An aspartate flanked by two glycines marks this site on a RICIN domain-containing protein from Halobacteria, the target of a 78-residue helical minibinder. All structures here are model-generated, and the binding effects are predicted from them rather than measured.

Target sequence: MSEGTYRLTNANSGKFLEVANADTSDGANVRQYADTGHPCQEWDVSANGDGTYTFTNANSGKFLEVAGAGTSDGDNVRQYADTGSPCQDWIVLDNGDGTVSLENANSGKVAEVYEASTADGANVVQWSSNGGAWQRWNLQQI

Starting binder: ESEGIKELKRRLKRARKEGTLESFGAAGAQAVAVYQELNEKQRELALALLRSFKAYKKTGDPKEIVKALDALYKELEQ

Co-folded model of the target and the binder:
């Protein structure tokens, strides 16, 4: 994966990975939402040197993470300041169909839209990989 | 055994011998490159290697990453 700034759309809903309400605080929630054009829907992707990546929100500068370094299905995905935790490191897996899965390097679980929802504001959590479209993302480098 | 797994084994051995940031990172990158070819136990050990790399970058202490390299190599030999 090339480093740079990306917009990510869920393969099931077509909606954008964003930090809710353009919030800049630690712990602000990450969700899907329709295209607003706002930088809170943009992610700076940086390589860690070991094949993993960090995703920092272009609006806040904060890192995509699994809350609390959780390892369970349903644990929340949010933004947070750089903690050095592997829960802020992601493996970008090529699905072979033009989409990727985002696997958390701490838990081995993938980012998904909860319950395969297509709604604006539907939450993003980690879950065991099952091949569902709601666990797959389109990358659009900008 | 695939060429990707052979390369992973080579990089694990190189990292064990060289003990440099670059060699540790290259081993991690190859584990990620073949991640979908790995079985469940091998994937767990690959993730442990990635976590130990992040710890090594922070502390400079190679103890845990050396253990992680050895564990993954041993599992791949089975």
């Amino acid at each position: 994966m090339s480093e740079g700034t990306y917009r990510l759309t869920n393969a099931n809903s077509g909606k954008f990975l964003e930090v809710a309400n353009a919030d800049t605080s630690d712990g602000a929630n990450v969700r899907q939402y329709a295209d607003t054009g706002h930088p809170c829907q943009e992610w700076d992707v940086s390589a860690n040197g070991d094949g993993t990546y960090t995703f920092t929100n272009a609006n806040s500068g904060k890192f995509l993470e699994v809350a609390g370094a959780g390892t369970s299905d349903g644990d929340n995905v949010r933004q947070y300041a750089d903690t050095g935790s592997p829960c802020q490191d992601w493996i970008v897996l090529d699905n072979g169909d033009g989409t990727v899965s985002l696997e958390n390097a701490n838990s081995g679980k993938v980012a998904e839209v909860y319950e395969a929802s297509t709604a604006d504001g539907a939450n993003v959590v980690q879950w065991s990989s099952n091949g569902g479209a709601w666990q797959r993302w389109n990358l659009q480098q900008i | 055994e695939s060429e990707g797994i052979k390369e992973l084994k080579r990089r694990l051995k190189r990292a064990r011998k060289e003990g440099t940031l670059e060699s540790f990172g290259a081993a991690g990158a190859q584990a990620v490159a073949v991640y979908q070819e790995l079985n469940e136990k091998q994937r767990e050990l690959a993730l442990a290697l990635l976590r130990s790399f992040k710890a090594y970058k922070k502390t400079g202490d190679p103890k845990e990453i050396v253990k992680a390299l050895d564990a993954l190599y041993k599992e791949l030999e089975q």

That aspartate, target D50, lies in a loop beside a surface that includes acidic D89 and E103 and nonpolar I91 and L93. The binder meets this surface with helices 2 and 3. All edits are to the binder, and each mutant is built on and compared with the current lead, initially the starting design.

A29E replaces a helix 2 alanine whose backbone hydrogen-bonds to that of target D50. Predicted binding improves, and the edit is carried forward. E29 keeps the bond and also rests against target G49, D50 and G51, so its added reach along the loop probably helps.

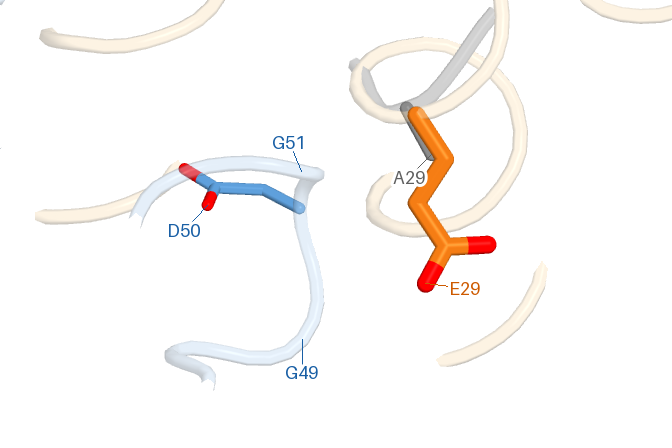
A29E beside target G49, D50 and G51, with the old side chain gray, the new one orange and target residues blue. Each close-up shows one of several predicted models, with close polar atoms joined by dashes; the text follows the consensus of the predictions, so the two can differ.

L50H/F53Y alters helix 3, where the leucine touches target D50, T52 and I91, and the phenylalanine G49 and D50. The model indicates improved binding, and both edits are kept. Binder H50 hydrogen-bonds to target D50, T52 and D89, and Y53 to the target N48 backbone, although binder R51 loses its bond to target N106. Both side chains seem suited to this oxygen-rich patch, but their contributions are not separated.

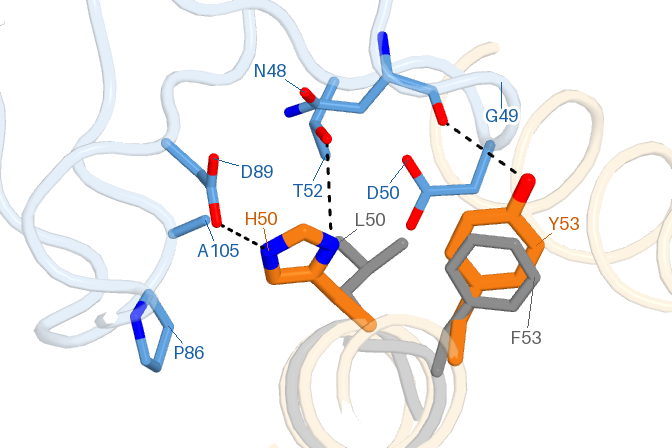
L50H/F53Y with target N48, D50, T52 and D89.

L47Q changes a helix 3 leucine lying against target A105. Relative to the current lead, it is predicted to be worse. The glutamine only grazes target A105 through G108, and binder E29 loses contact with target G51. A polar amide is probably a poorer partner for the alanine methyl.

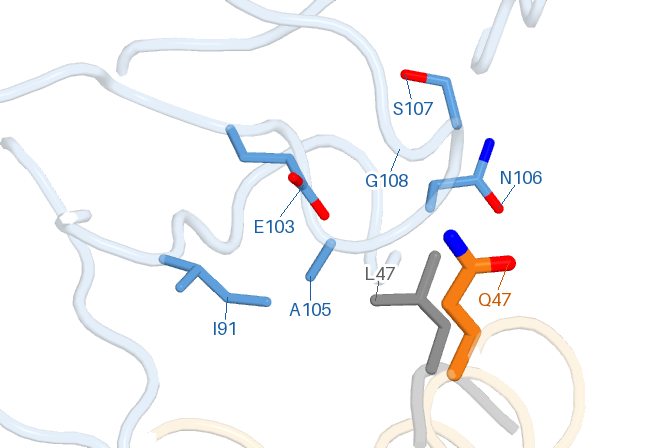
L47Q near target A105, N106, S107 and G108.

A48S/V66K edits positions in helices 3 and 4 that have no lasting contact with the target. Binding after these edits is predicted to improve, and the mutant becomes the current lead. Neither new residue engages the target, and binder K54 loses contact with target S85, so the contacts do not explain the gain.

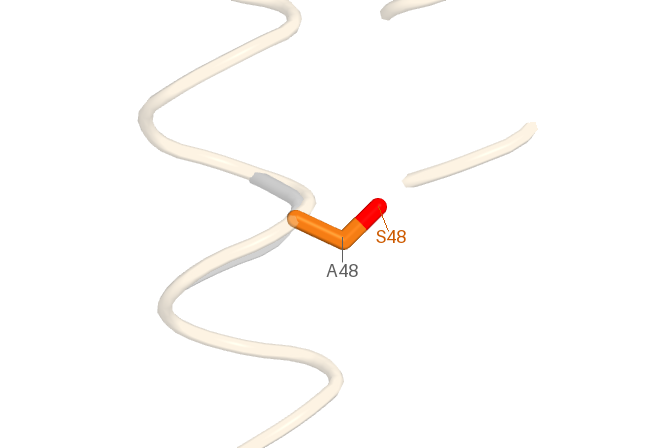
A48S, with no target residue near enough to draw.

V32R/H50N/Y53S replaces the helix 2 valine touching target G51 and I91, the histidine bonded to D50 and D89, and the tyrosine bonded to N48. The model gives severely impaired binding and cannot place the binder reliably. Crowding by arginine and the shorter reach of the other two residues may each contribute.

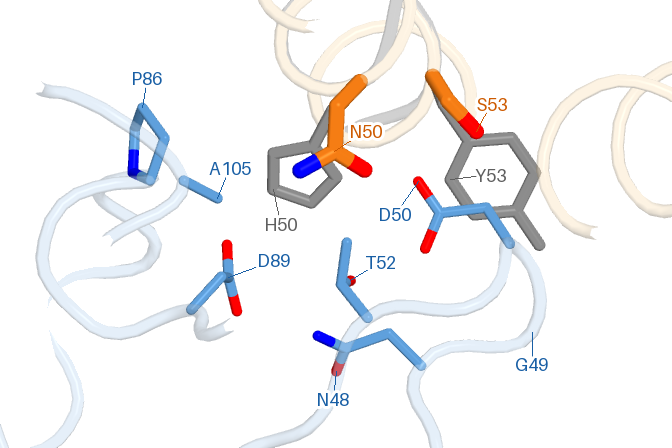
H50N/Y53S laid onto the earlier design's pose, with target N48, D50, T52 and D89.

G25K adds a side chain where helix 2 just brushes target G49 and D50. It is predicted to fare worse than the current lead. The lysine settles against both, and binder R51 regains its bond to target N106, but binder H50 loses its bond to target D50. The added bulk may disturb the fit around the loop.

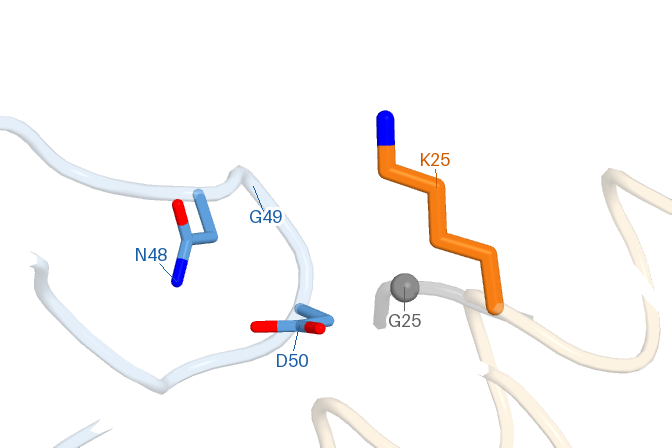
G25K beside target N48, G49 and D50.

R16M/E40K/A46V changes one position in helix 1 and two in helix 3, none in steady contact with the target. Predicted binding improves, and all three edits join the current lead. The new residues also stay off the target, leaving the gain unexplained by contacts; an effect on the binder's own fold is possible.

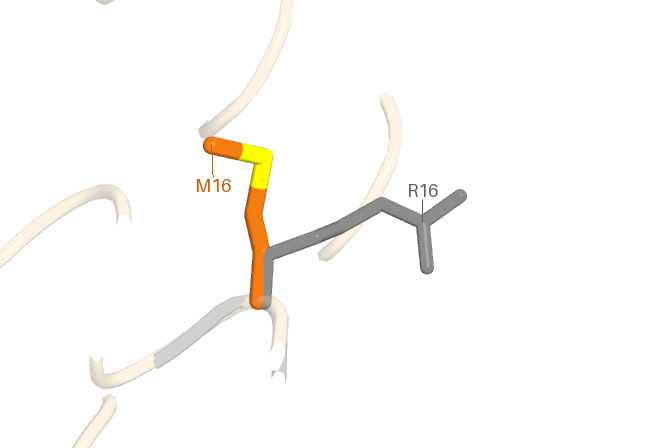
R16M, with no target residue within drawing range.

Y53H/K54H replaces the tyrosine lying along target N48 to D50 and a helix 3 lysine that touches target G84 and P86 and forms a salt bridge with D89. Modelled binding is greatly impaired. H53 scarcely reaches target D50, H54 hydrogen-bonds to target G84 and D89, and binder K57 releases the target N48 backbone. Shorter, mostly neutral histidines probably reproduce neither the tyrosine's reach nor the lysine's charge.

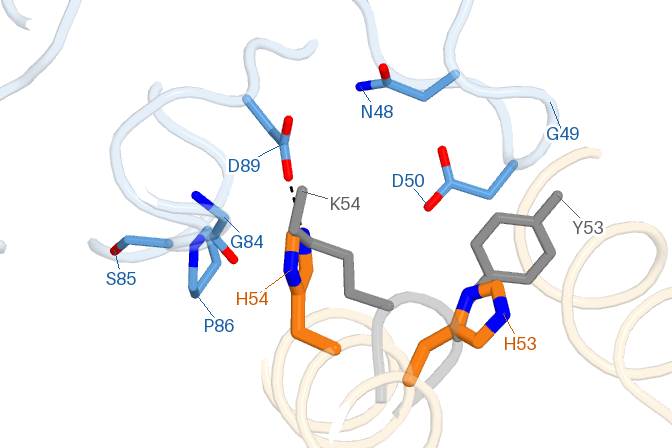
Y53H/K54H with target N48, D50, G84, P86 and D89.

H50Y changes only the histidine that bridges target D50 and D89. Against the current lead, the prediction is far worse. The tyrosine packs broadly and bonds to D89 but not D50, while binder Y53 loses its bond to target N48. The larger ring apparently cannot serve both aspartates, and extra packing does not compensate.

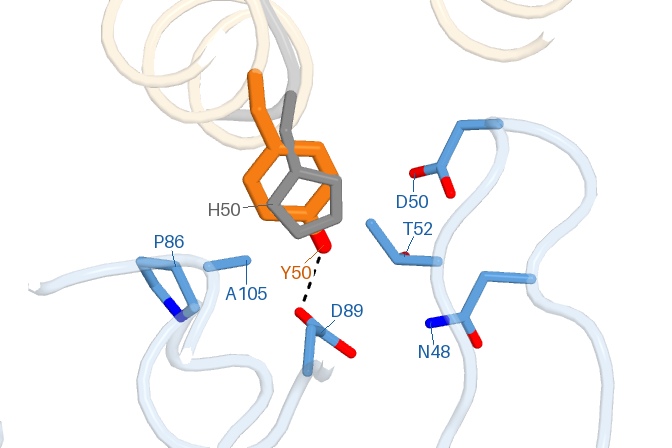
H50Y among target D50, T52, P86, D89 and A105.

V32S/H50M/Y53H edits the valine on target G51 and I91, the bridging histidine and the tyrosine bonded to target N48. Predicted binding falls sharply. S32 bonds to the target G51 backbone and H53 to target D50, while M50 lies against target T52 and I91. The new bonds seem a poor exchange for the aspartate bridge and the tyrosine's backbone bond.

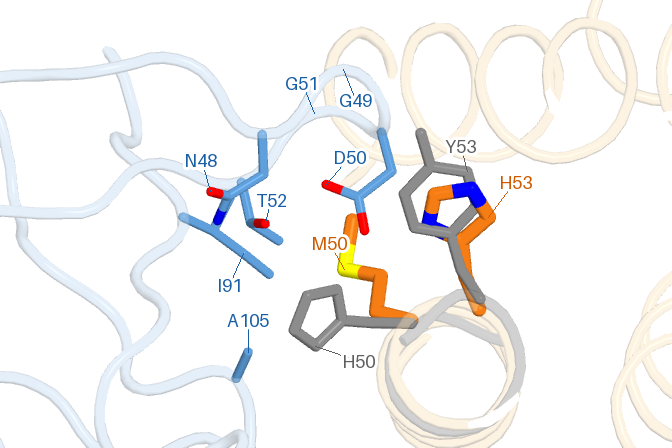
H50M/Y53H with target N48, D50, T52 and I91.

E29D/K54P/K57L alters the glutamate on the target D50 loop, the lysine paired with target D89 and the helix 3 lysine bonded to target N48. The model returns greatly impaired binding, with no dependable arrangement of the complex. Proline may distort helix 3, and two positive charges leave an acidic interface, but no single edit can be blamed.

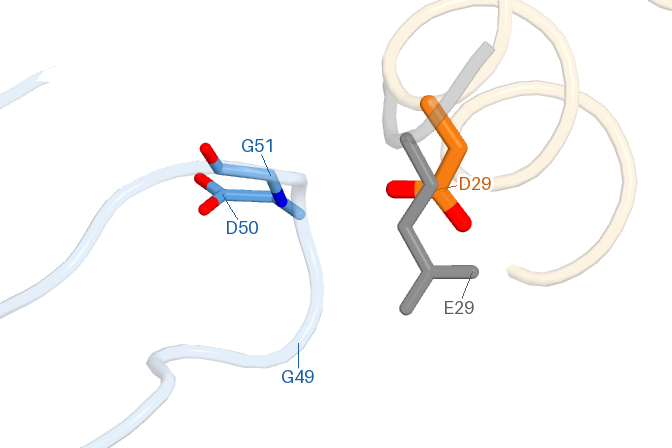
E29D beside target G49, D50 and G51.

Y35F/K54R changes the helix 2 tyrosine that covers target I91 and L93 and bonds to E103, along with the lysine on target G84, P86 and D89. The mutant is predicted to be worse than the current lead. F35 keeps the packing without the hydrogen bond, and R54 keeps the salt bridge without touching G84 or P86. Each conservative edit preserves only part of a role, and either loss could matter.

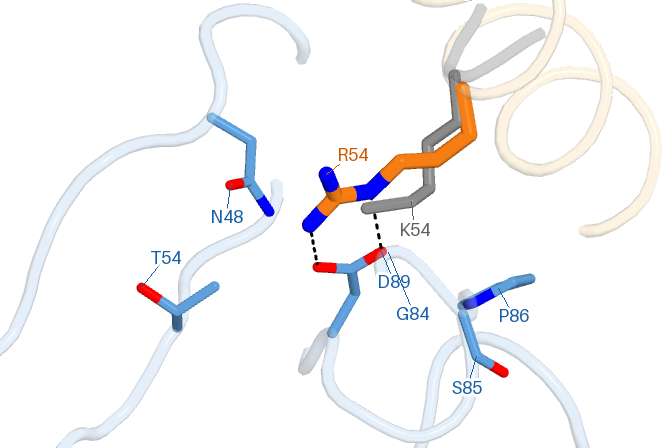
K54R with target G84, S85, P86 and D89.

S23T/Q36K/H50L replaces a helix 2 serine without steady contacts, a glutamine on target L93 and the D94 backbone, and the bridging histidine. Binding after these edits is predicted to be reduced. T23 stays off the target, and K36 bonds to target D94 and N95 but leaves L93. L50 resumes its original packing, and binder Y53 loses its bond to target N48. The missing aspartate bridge is a plausible cause.

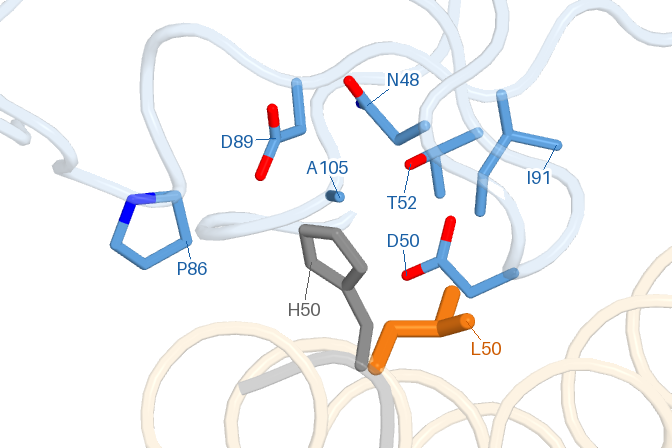
H50L among target D50, T52, D89 and I91.

E29T/Y35M/L47W edits the residues on the target's D50 loop, its I91, L93 and E103 patch, and A105, respectively. The model indicates impaired binding. T29 retains the backbone bond and adds another to target G51, M35 touches only target L93, and W47 leaves A105 to bond with target E103. Thinner coverage of the nonpolar patch may outweigh the new bonds.

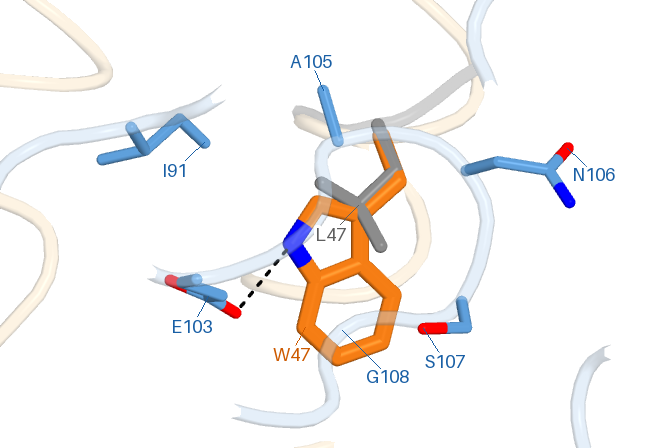
L47W near target E103, A105 and G108.

L47M/H50L changes the leucine on target A105 and the histidine between target D50 and D89. Compared with the current lead, it is predicted to be far worse. Both new residues reach target I91, and M47 retains A105, but the bridge disappears, as does the bond from binder Y53 to target N48. Nonpolar contact seems unable to replace this polar network.

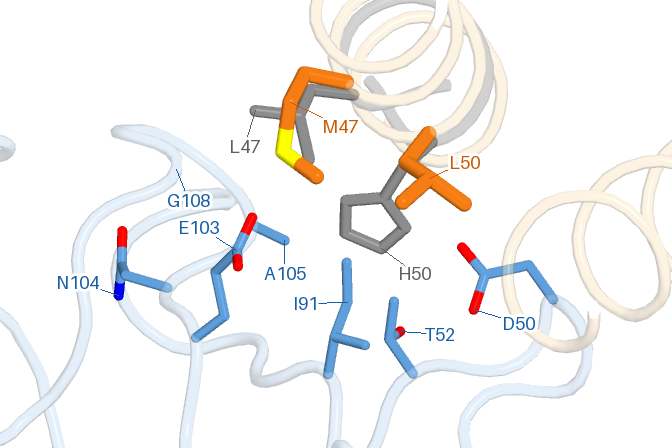
L47M/H50L with target D50, T52, I91 and A105.

L47W/K54W puts tryptophans in place of the leucine on target A105 and the lysine paired with target D89. Predicted binding is much reduced. W47 bonds to target E103 and lies against S107 and G108, while W54 touches only target G84. Loss of the salt bridge probably contributes, though the bulk of either ring may too.

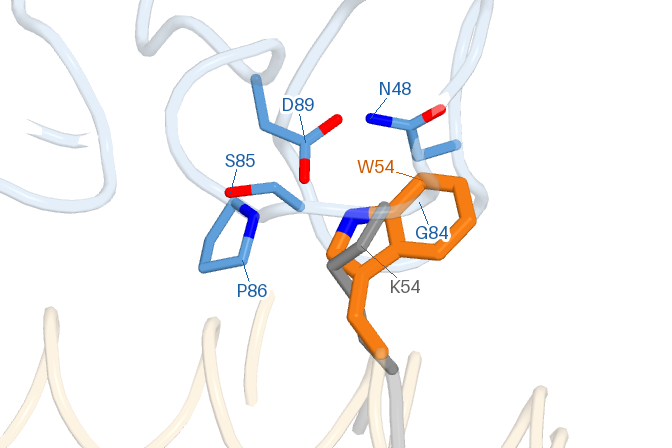
K54W with target G84, P86 and D89.

G25Y/Y35H/Y53R replaces the glycine near target G49 and D50 and the tyrosines bonded to target E103 and N48. The modelled result is severely impaired binding. Y25 rests on the loop, H35 keeps the E103 bond but leaves target I91 and L93, and R53 forms a salt bridge with target D50. Both binder bonds to N48 vanish, and the new charge pair apparently cannot offset these losses.

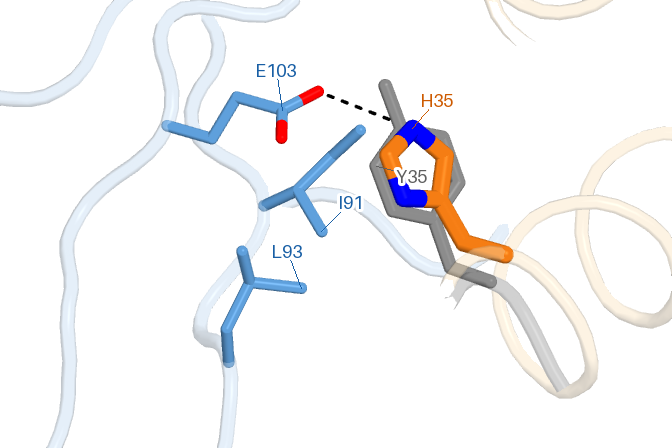
Y35H with target I91, L93 and E103.

G25A/Y35A places alanine at the glycine skirting the target D50 loop and at the tyrosine on target I91, L93 and E103. The prediction is far worse than for the current lead. A25 still only grazes the loop, and A35 has no lasting contact, although binder R43 now pairs with target E103. Losing the aromatic ring is the likelier cause, but the edits are not tested apart.

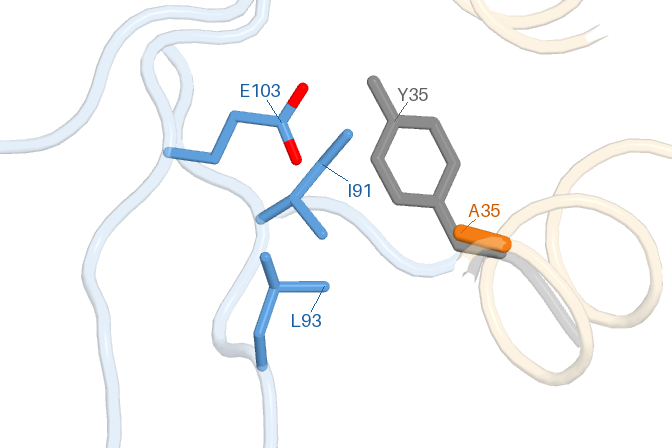
Y35A with target I91, L93 and E103.

The best design overall is R16M/A29E/E40K/A46V/A48S/L50H/F53Y/V66K. Its interface is confidently modelled, and it is predicted to bind far better than the starting design.

Final binder: ESEGIKELKRRLKRAMKEGTLESFGAAGEQAVAVYQELNKKQRELVLSLHRSYKAYKKTGDPKEIKKALDALYKELEQ

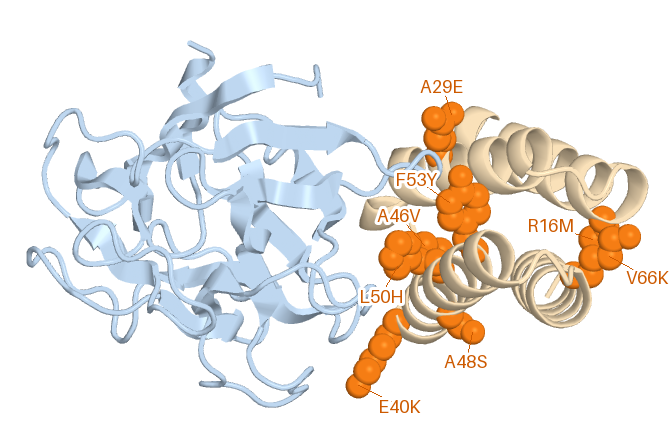
The whole final complex, with the target pale blue, the binder pale orange and side chains that differ from the start as orange spheres.

The predictions favor a binder that meets this target's acidic loops with well-placed hydrogen-bond donors on helix 3. These are histidine at 50 between target D50 and D89, tyrosine at 53 and lysine at 57 on the target N48 backbone, and lysine at 54 paired with D89. Leucine at 47 suits target A105. On helix 2, they favor glutamate at 29 along the D50 loop, valine at 32 on target I91, glutamine at 36 on target L93, and tyrosine at 35, which covers both while bonding to E103. Single edits support the choices at 29, 47 and 50; the others rest on combined edits and modelled contacts.

The predictions disfavor tyrosine or a nonpolar residue at binder position 50, glutamine at 47 and lysine in place of G25, as well as combinations that remove K54 or either interface tyrosine. Added contacts generally fail to help when existing bonds are given up, whereas edits away from the interface can improve predicted binding for reasons the contacts do not reveal.